Engineer: The target is PBS lyase, with this sequence: MGSDLRRAAVAALGELGRSDDWRDRADAGHGLAAFAEMPEAVGPLLELVLGPGDTFVTRRTAESLLRRVDRSGLSIVASAMAVADANCSDWIHTAVLDVFGIFATDLDEALRLCEELAQDGDDRIARGARELYEDLTAIDPVLRPVQPDRAVSS

The starting minibinder is: NPLENYDFLSFKYLSLERGLVELETASGEKVVFKIDTKEGLKEMRSWVSKKYGDVVADIAMKALDRLVEEAKKEPEPAYEVNYKLVFPKQ

Predicted structure:
Amino acid sequence: MGSDLRRAAVAALGELGRSDDWRDRADAGHGLAAFAEMPEAVGPLLELVLGPGDTFVTRRTAESLLRRVDRSGLSIVASAMAVADANCSDWIHTAVLDVFGIFATDLDEALRLCEELAQDGDDRIARGARELYEDLTAIDPVLRPVQPDRAVSS
Amino acid sequence: NPLENYDFLSFKYLSLERGLVELETASGEKVVFKIDTKEGLKEMRSWVSKKYGDVVADIAMKALDRLVEEAKKEPEPAYEVNYKLVFPKQ
Repeated sequence: MGSDLRRAAVAALGELGRSDDWRDRADAGHGLAAFAEMPEAVGPLLELVLGPGDTFVTRRTAESLLRRVDRSGLSIVASAMAVADANCSDWIHTAVLDVFGIFATDLDEALRLCEELAQDGDDRIARGARELYEDLTAIDPVLRPVQPDRAVSS
Repeated sequence: NPLENYDFLSFKYLSLERGLVELETASGEKVVFKIDTKEGLKEMRSWVSKKYGDVVADIAMKALDRLVEEAKKEPEPAYEVNYKLVFPKQ
């Protein structure tokens, strides 16, 4: 997709994110998360994560950002956590557990990225990344890859 | 001790490639079942049912289905599994 098409998609999704319908706002959050590396998407994504009284929209948007398992998604969630009220923060924590509670490989990568982001020059990102790191260390994931002949004998 | 009246059944290992699951009891007994055949699944259910009853066996088979469904999302040869069923002693 060319850069003009990507900017047009972000603009359209940003408009959808201002809909009166919470289903549209949740869809916008999910869609915008695919463009989280683009500066144009950061503001709209932060607004959707931090939307007051918008619990499903917050959770859906945060989940979509976290499922990227990369610096762009984590930096936006970290930035949001640094300024979120207690209720919004609780829903972001729920999304963290939903995304990182299963696979150890995703959890390990998120921990590594949060360590890097804790050194970010942006204070909100750095503070939020430290909070995310603490949340992630409390998770005990269900599935950890191993060599197939290690644990089982017939 | 609040857990003294409870028993445990742990899922310890899962390989979709080899079609195997390993369970471990609270006493440390380990058992392996084929999960890629109907016969293996029936053996697993029967073993759990004999030890803990049909309700626990049904829950264990549903847990297996969920673990398999999740493992398919990131295909690896095998997984160490950290999943424990807790239920009252009969």

Analyst: All structures and binding effects here are computed predictions, not experimental measurements.

Engineer: What does R66F do to the starting binder?

Analyst: It brings a large predicted loss. Binder Arg66, in helix 2, has no steady contact with the target, yet with phenylalanine there the binder cannot be placed reliably. The contacts don't explain this, and Arg66 stays.

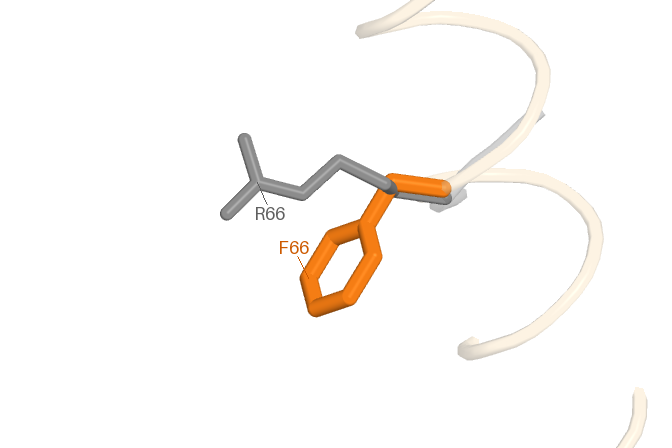
R66F overlaid on the earlier pose, with the old side chain gray and the new one orange; target residues, blue in close-ups, are too distant to appear. The close-ups each come from a single predicted structure, whose polar contacts are dashed; the description keeps to bonds found in a majority of the models.

Engineer: And A63T, in the same helix?

Analyst: Predicted binding is weaker, so alanine is kept. Neither residue touches the target consistently. Threonine branches near the backbone and generally suits helices less well, so the cost may lie in the binder's own fold.

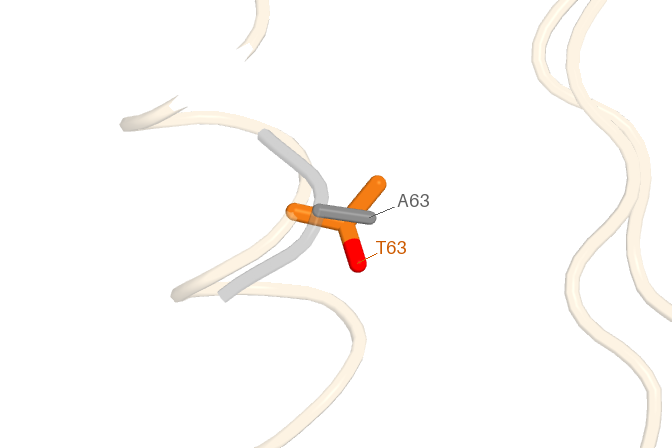
A63T, with no target residue near enough to draw.

Engineer: What about E70A?

Analyst: The modelled interface deteriorates sharply, and the mutation is dropped. Binder Glu70, also in helix 2, rests against target Ile102, whereas the alanine variant has no dependable pose. Glutamate's methylene groups may supply a nonpolar contact that alanine is too short to make.

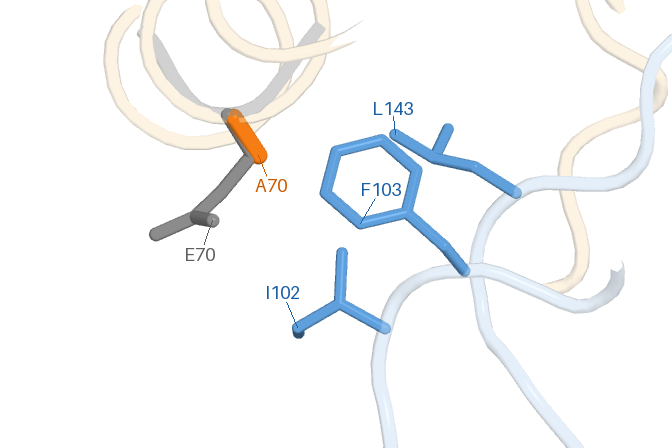
E70A on the earlier pose, with target Ile102, Phe103 and Leu143.

Engineer: How does E74W fare?

Analyst: It is predicted to be strongly deleterious. Binder Glu74, in a loop, lies against target Phe103 and hydrogen-bonds to Thr105, although it sits near the similarly charged Asp106. Tryptophan removes that charge but leaves the binding geometry uncertain, perhaps because a large hydrophobe suits this partly polar patch poorly. It is not kept.

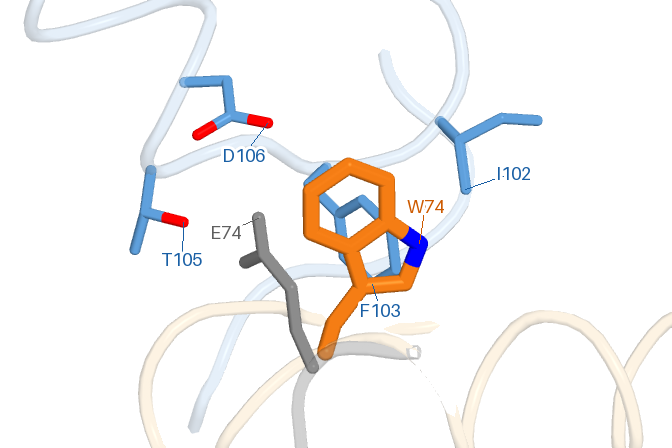
E74W on the earlier pose, with target Ile102, Phe103, Thr105 and Asp106.

Engineer: What happens with Y13F?

Analyst: Predicted binding is much weaker, so tyrosine remains. Binder Tyr13, in strand 1, leans on target Val152. Phenylalanine keeps the ring, but no convincing complex emerges. The hydroxyl may therefore matter, though the contacts don't show how.

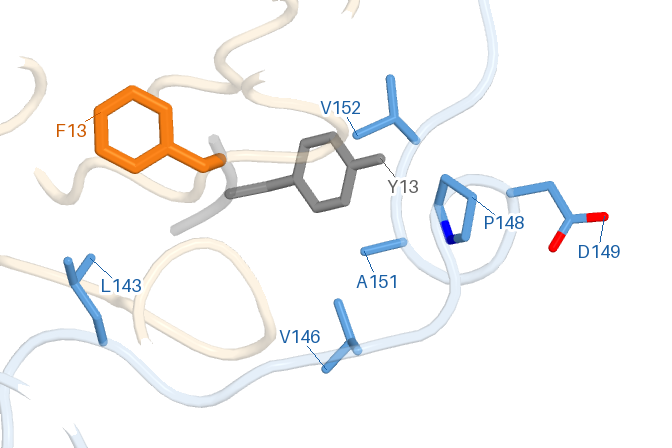
Y13F on the earlier pose, with target residues including Val146, Pro148 and Val152.

Engineer: And Y79M?

Analyst: That step gives a large predicted loss and is discarded. Binder Tyr79, in strand 4, nestles against target Phe103, Leu143, Arg144 and Pro145. Methionine still reaches Leu143 and Pro145 but loses Phe103 and Arg144. A broad aromatic ring seems to span this surface better than a thin, flexible chain.

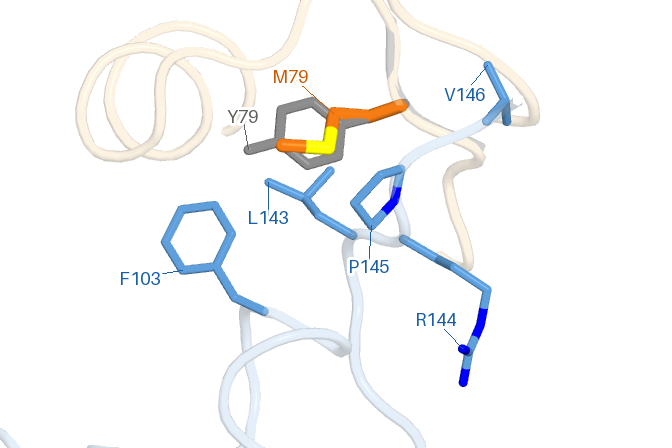
Y79M, with target Phe103 and Leu143 through Val146.

Engineer: What does N82D do?

Analyst: The modelled interface deteriorates badly, so Asn82 stays. This binder loop residue hydrogen-bonds to target Asp140 and pairs its backbone with Val142. With aspartate, the binder's placement is unresolved. The shape is similar, but it lacks the amide donor and would bring a negative charge toward Asp140, a plausible cause.

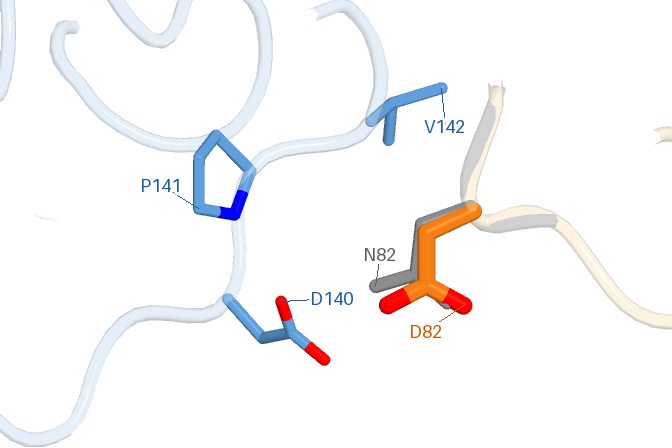
N82D on the earlier pose, with target Asp140, Pro141 and Val142.

Engineer: How about Y83L?

Analyst: This is a predicted gain, and the Y83L variant becomes the best design so far. Binder position 83, in strand 5, only grazes target Val142 with either side chain. Leucine may fit the local structure better, but that contact offers no explanation.

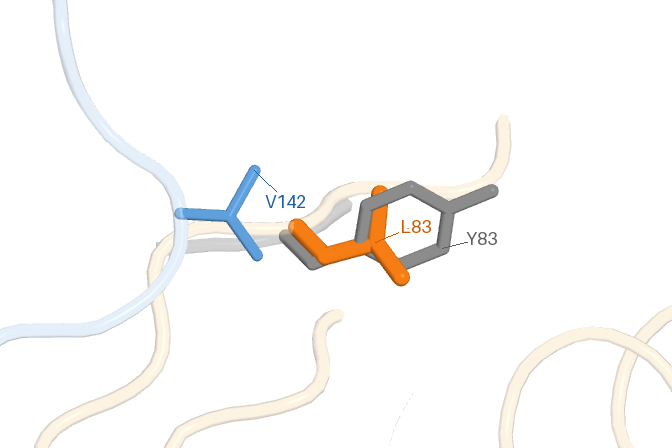
Y83L, with target Val142.

Engineer: With Leu83 in place, what does E80L do?

Analyst: It is predicted to be highly deleterious and is set aside. In the best design so far, binder Glu80 in strand 4 pairs its backbone with target Arg144 and forms a salt bridge with Arg150. The leucine variant has no reliable pose. Leucine could offer the same backbone bond, so the missing charge is the likelier cause.

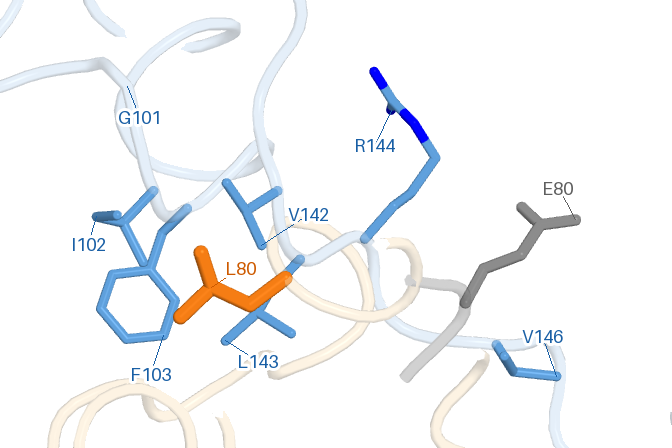
E80L on the earlier pose, with target residues including Phe103, Leu143 and Arg144.

Engineer: And A71L?

Analyst: Predicted binding is far weaker, so alanine stays. Binder Ala71, in helix 2, just brushes target Leu143, and with leucine the complex is poorly defined. There may be too little room for a larger side chain.

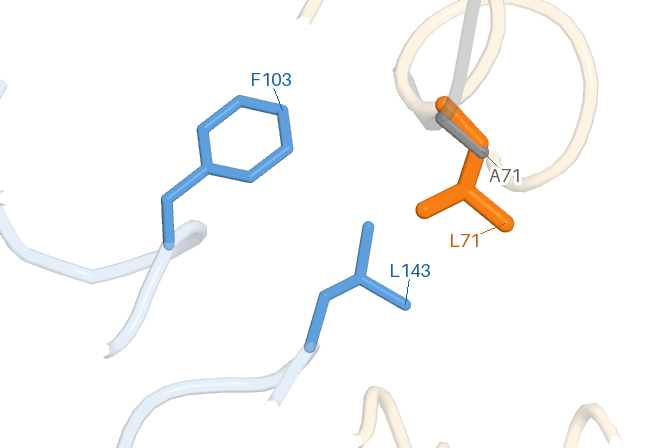
A71L on the earlier pose, with target Phe103 and Leu143.

Engineer: What comes of N82Q?

Analyst: A large predicted loss, which leaves Asn82 in place. Asparagine's bonds to target Asp140 and Val142 give way to an uncertain arrangement. Glutamine keeps the amide but carries it farther out. Together with N82D, this suggests that both chemistry and reach matter here.

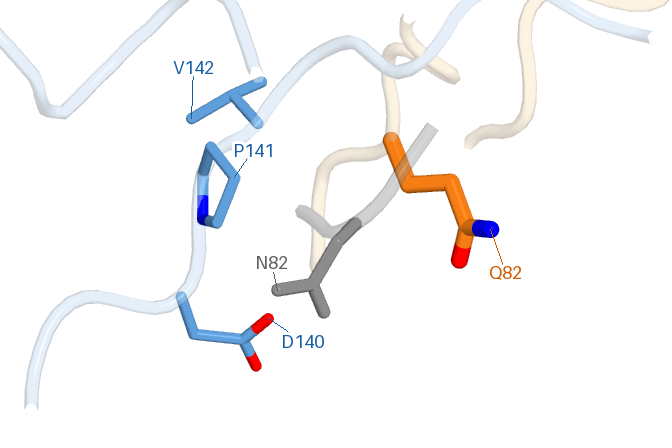
N82Q on the earlier pose, with target Asp140, Pro141 and Val142.

Engineer: What about E74L?

Analyst: The modelled interface deteriorates greatly, and leucine is rejected. It keeps the contact with target Phe103 and removes the like charge near Asp106, but gives up the hydrogen bond to Thr105. As with tryptophan, a hydrophobic side chain seems unable to replace a polar interaction.

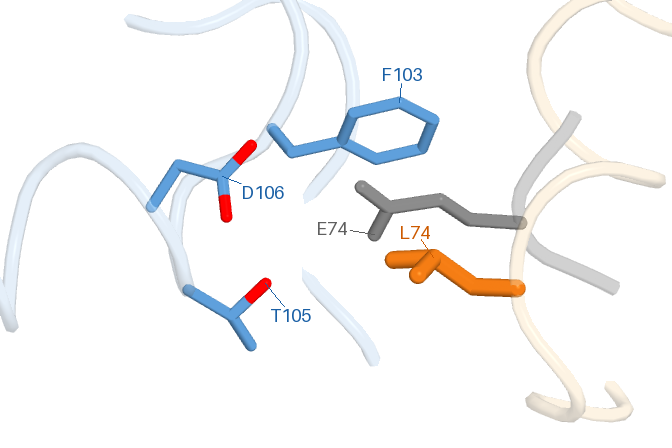
E74L, with target Phe103, Thr105 and Asp106.

Engineer: And E74R?

Analyst: Predicted binding is stronger, making E74R/Y83L the best design so far. Binder Arg74 still lies against target Phe103. The Thr105 hydrogen bond goes, but a salt bridge with Asp106 replaces the like-charge pairing. Since leucine also removed the negative charge and fared poorly, the new attraction probably accounts for the gain.

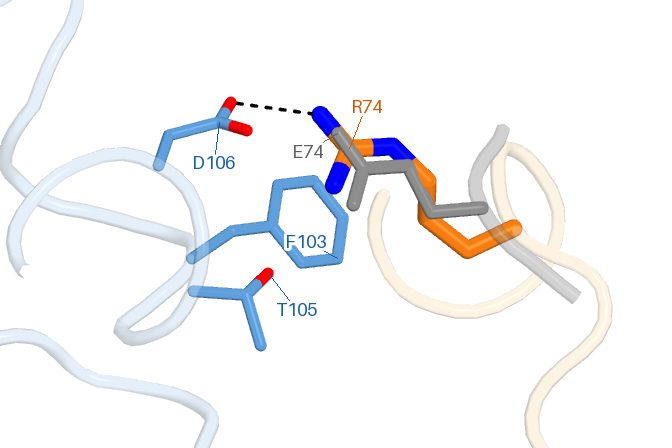
E74R, with target Phe103, Thr105 and Asp106.

Engineer: On that design, how does S15N fare?

Analyst: It is predicted to be neutral and is not carried forward. Binder Ser15, in strand 1, has no lasting target contact, while asparagine lightly touches target Pro148. Binder Pro77 and Ala78 also settle against Pro148, but these extra contacts apparently add little.

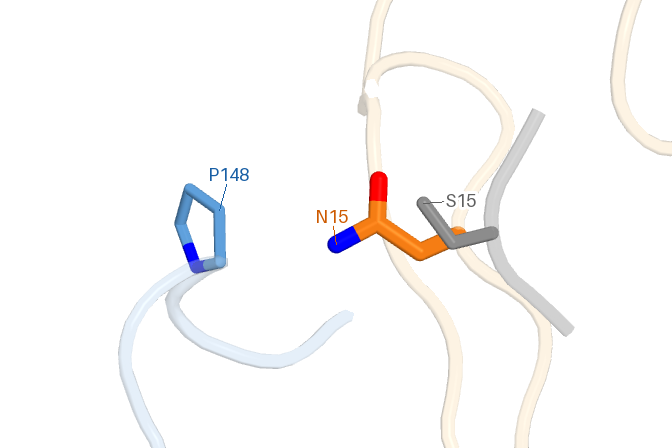
S15N, with target Pro148.

Engineer: What does A71K do?

Analyst: It causes a large predicted loss, so Ala71 is retained. Lysine, like alanine, only skims target Leu143, so the contacts don't account for it. With both leucine and lysine disfavored, size may be the problem, possibly through crowding within the binder.

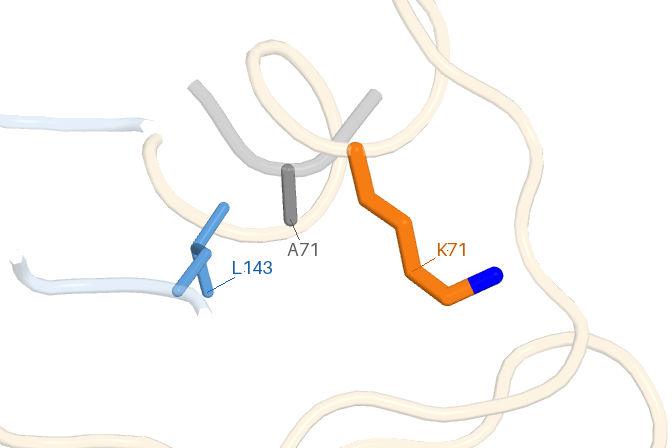
A71K, with target Leu143.

Engineer: How about K38P?

Analyst: Predicted binding is essentially unchanged, and lysine stays. Binder position 38, in helix 1, makes no persistent target contact with either residue. Proline often disrupts helices but appears tolerated here.

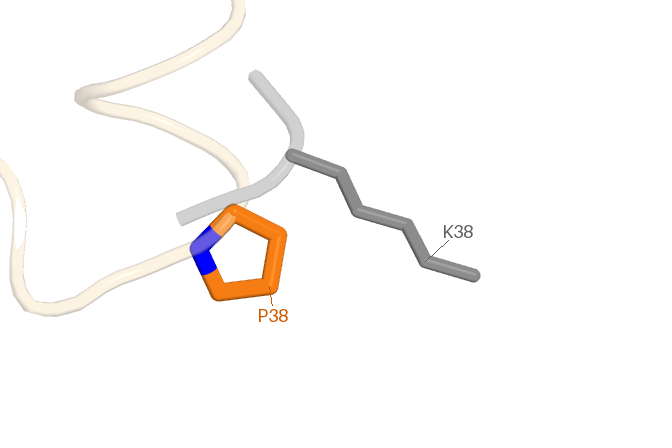
K38P, with no target residue close enough to show.

Engineer: And A78Q?

Analyst: The modelled interface holds about level, so the mutation is not adopted. Binder Ala78, in strand 4, forms a backbone hydrogen bond with target Val146. Glutamine preserves it and also rests against that valine, which suggests the backbone matters more here than the side chain.

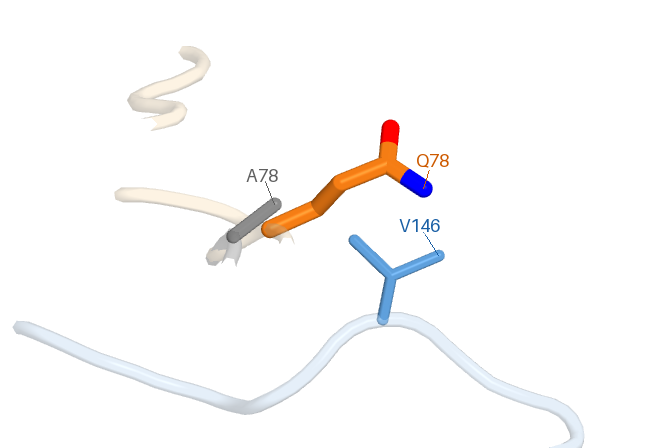
A78Q, with target Val146.

Engineer: What happens with E76V?

Analyst: This step is predicted to be neutral, and Glu76 remains. This binder loop residue sits against target Pro145, which valine scarcely reaches. That contact seems to contribute little.

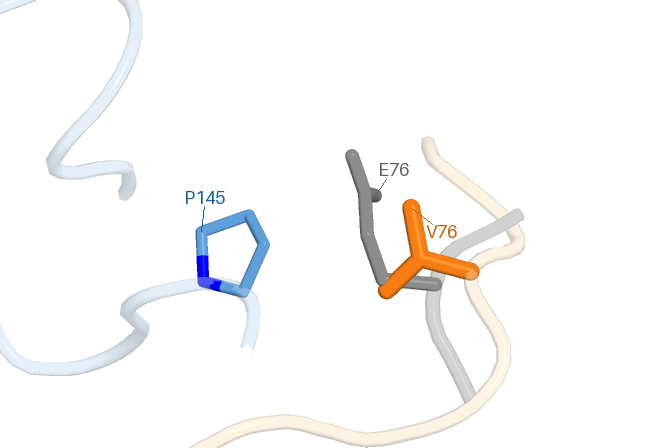
E76V, with target Pro145.

Engineer: Which design is best overall?

Analyst: E74R/Y83L, with a large predicted gain over the start and a confidently modelled interface. Its sequence is: NPLENYDFLSFKYLSLERGLVELETASGEKVVFKIDTKEGLKEMRSWVSKKYGDVVADIAMKALDRLVEEAKKRPEPAYEVNLKLVFPKQ

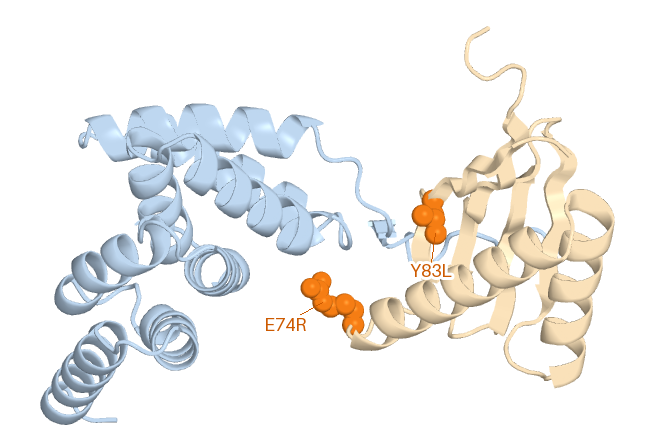
The whole final complex, with the target pale blue, the binder pale orange and the E74R/Y83L side chains as orange spheres.

Engineer: What does this target want from a binder?

Analyst: The predictions favor a strand running along the target's loop, with binder Ala78, Glu80 and Asn82 bonding backbone to backbone with target Val146, Arg144 and Val142, respectively. Along that stretch they favor an aromatic ring at binder position 79 to cover target Phe103 and Leu143 through Pro145, an acid at 80 for target Arg150, and a short amide at 82 for target Asp140. Binder Val81 adds nonpolar contact with target Leu143, though no mutation tests it.

At binder position 74, they favor a long, positive side chain that lies on target Phe103 and reaches Asp106. They also favor keeping binder Glu70 against target Ile102 and binder Tyr13 against target Val152, with leucine at 83 for reasons the contacts leave open.

In the binder, the predictions argue against hydrophobic replacements at 74 or 80, bulk at 71, and even conservative swaps at 13 or 82. Ala63 and Arg66 call for caution despite lacking steady target contacts, while positions 15, 38, 76 and 78 tolerate the mutations tried without a predicted gain.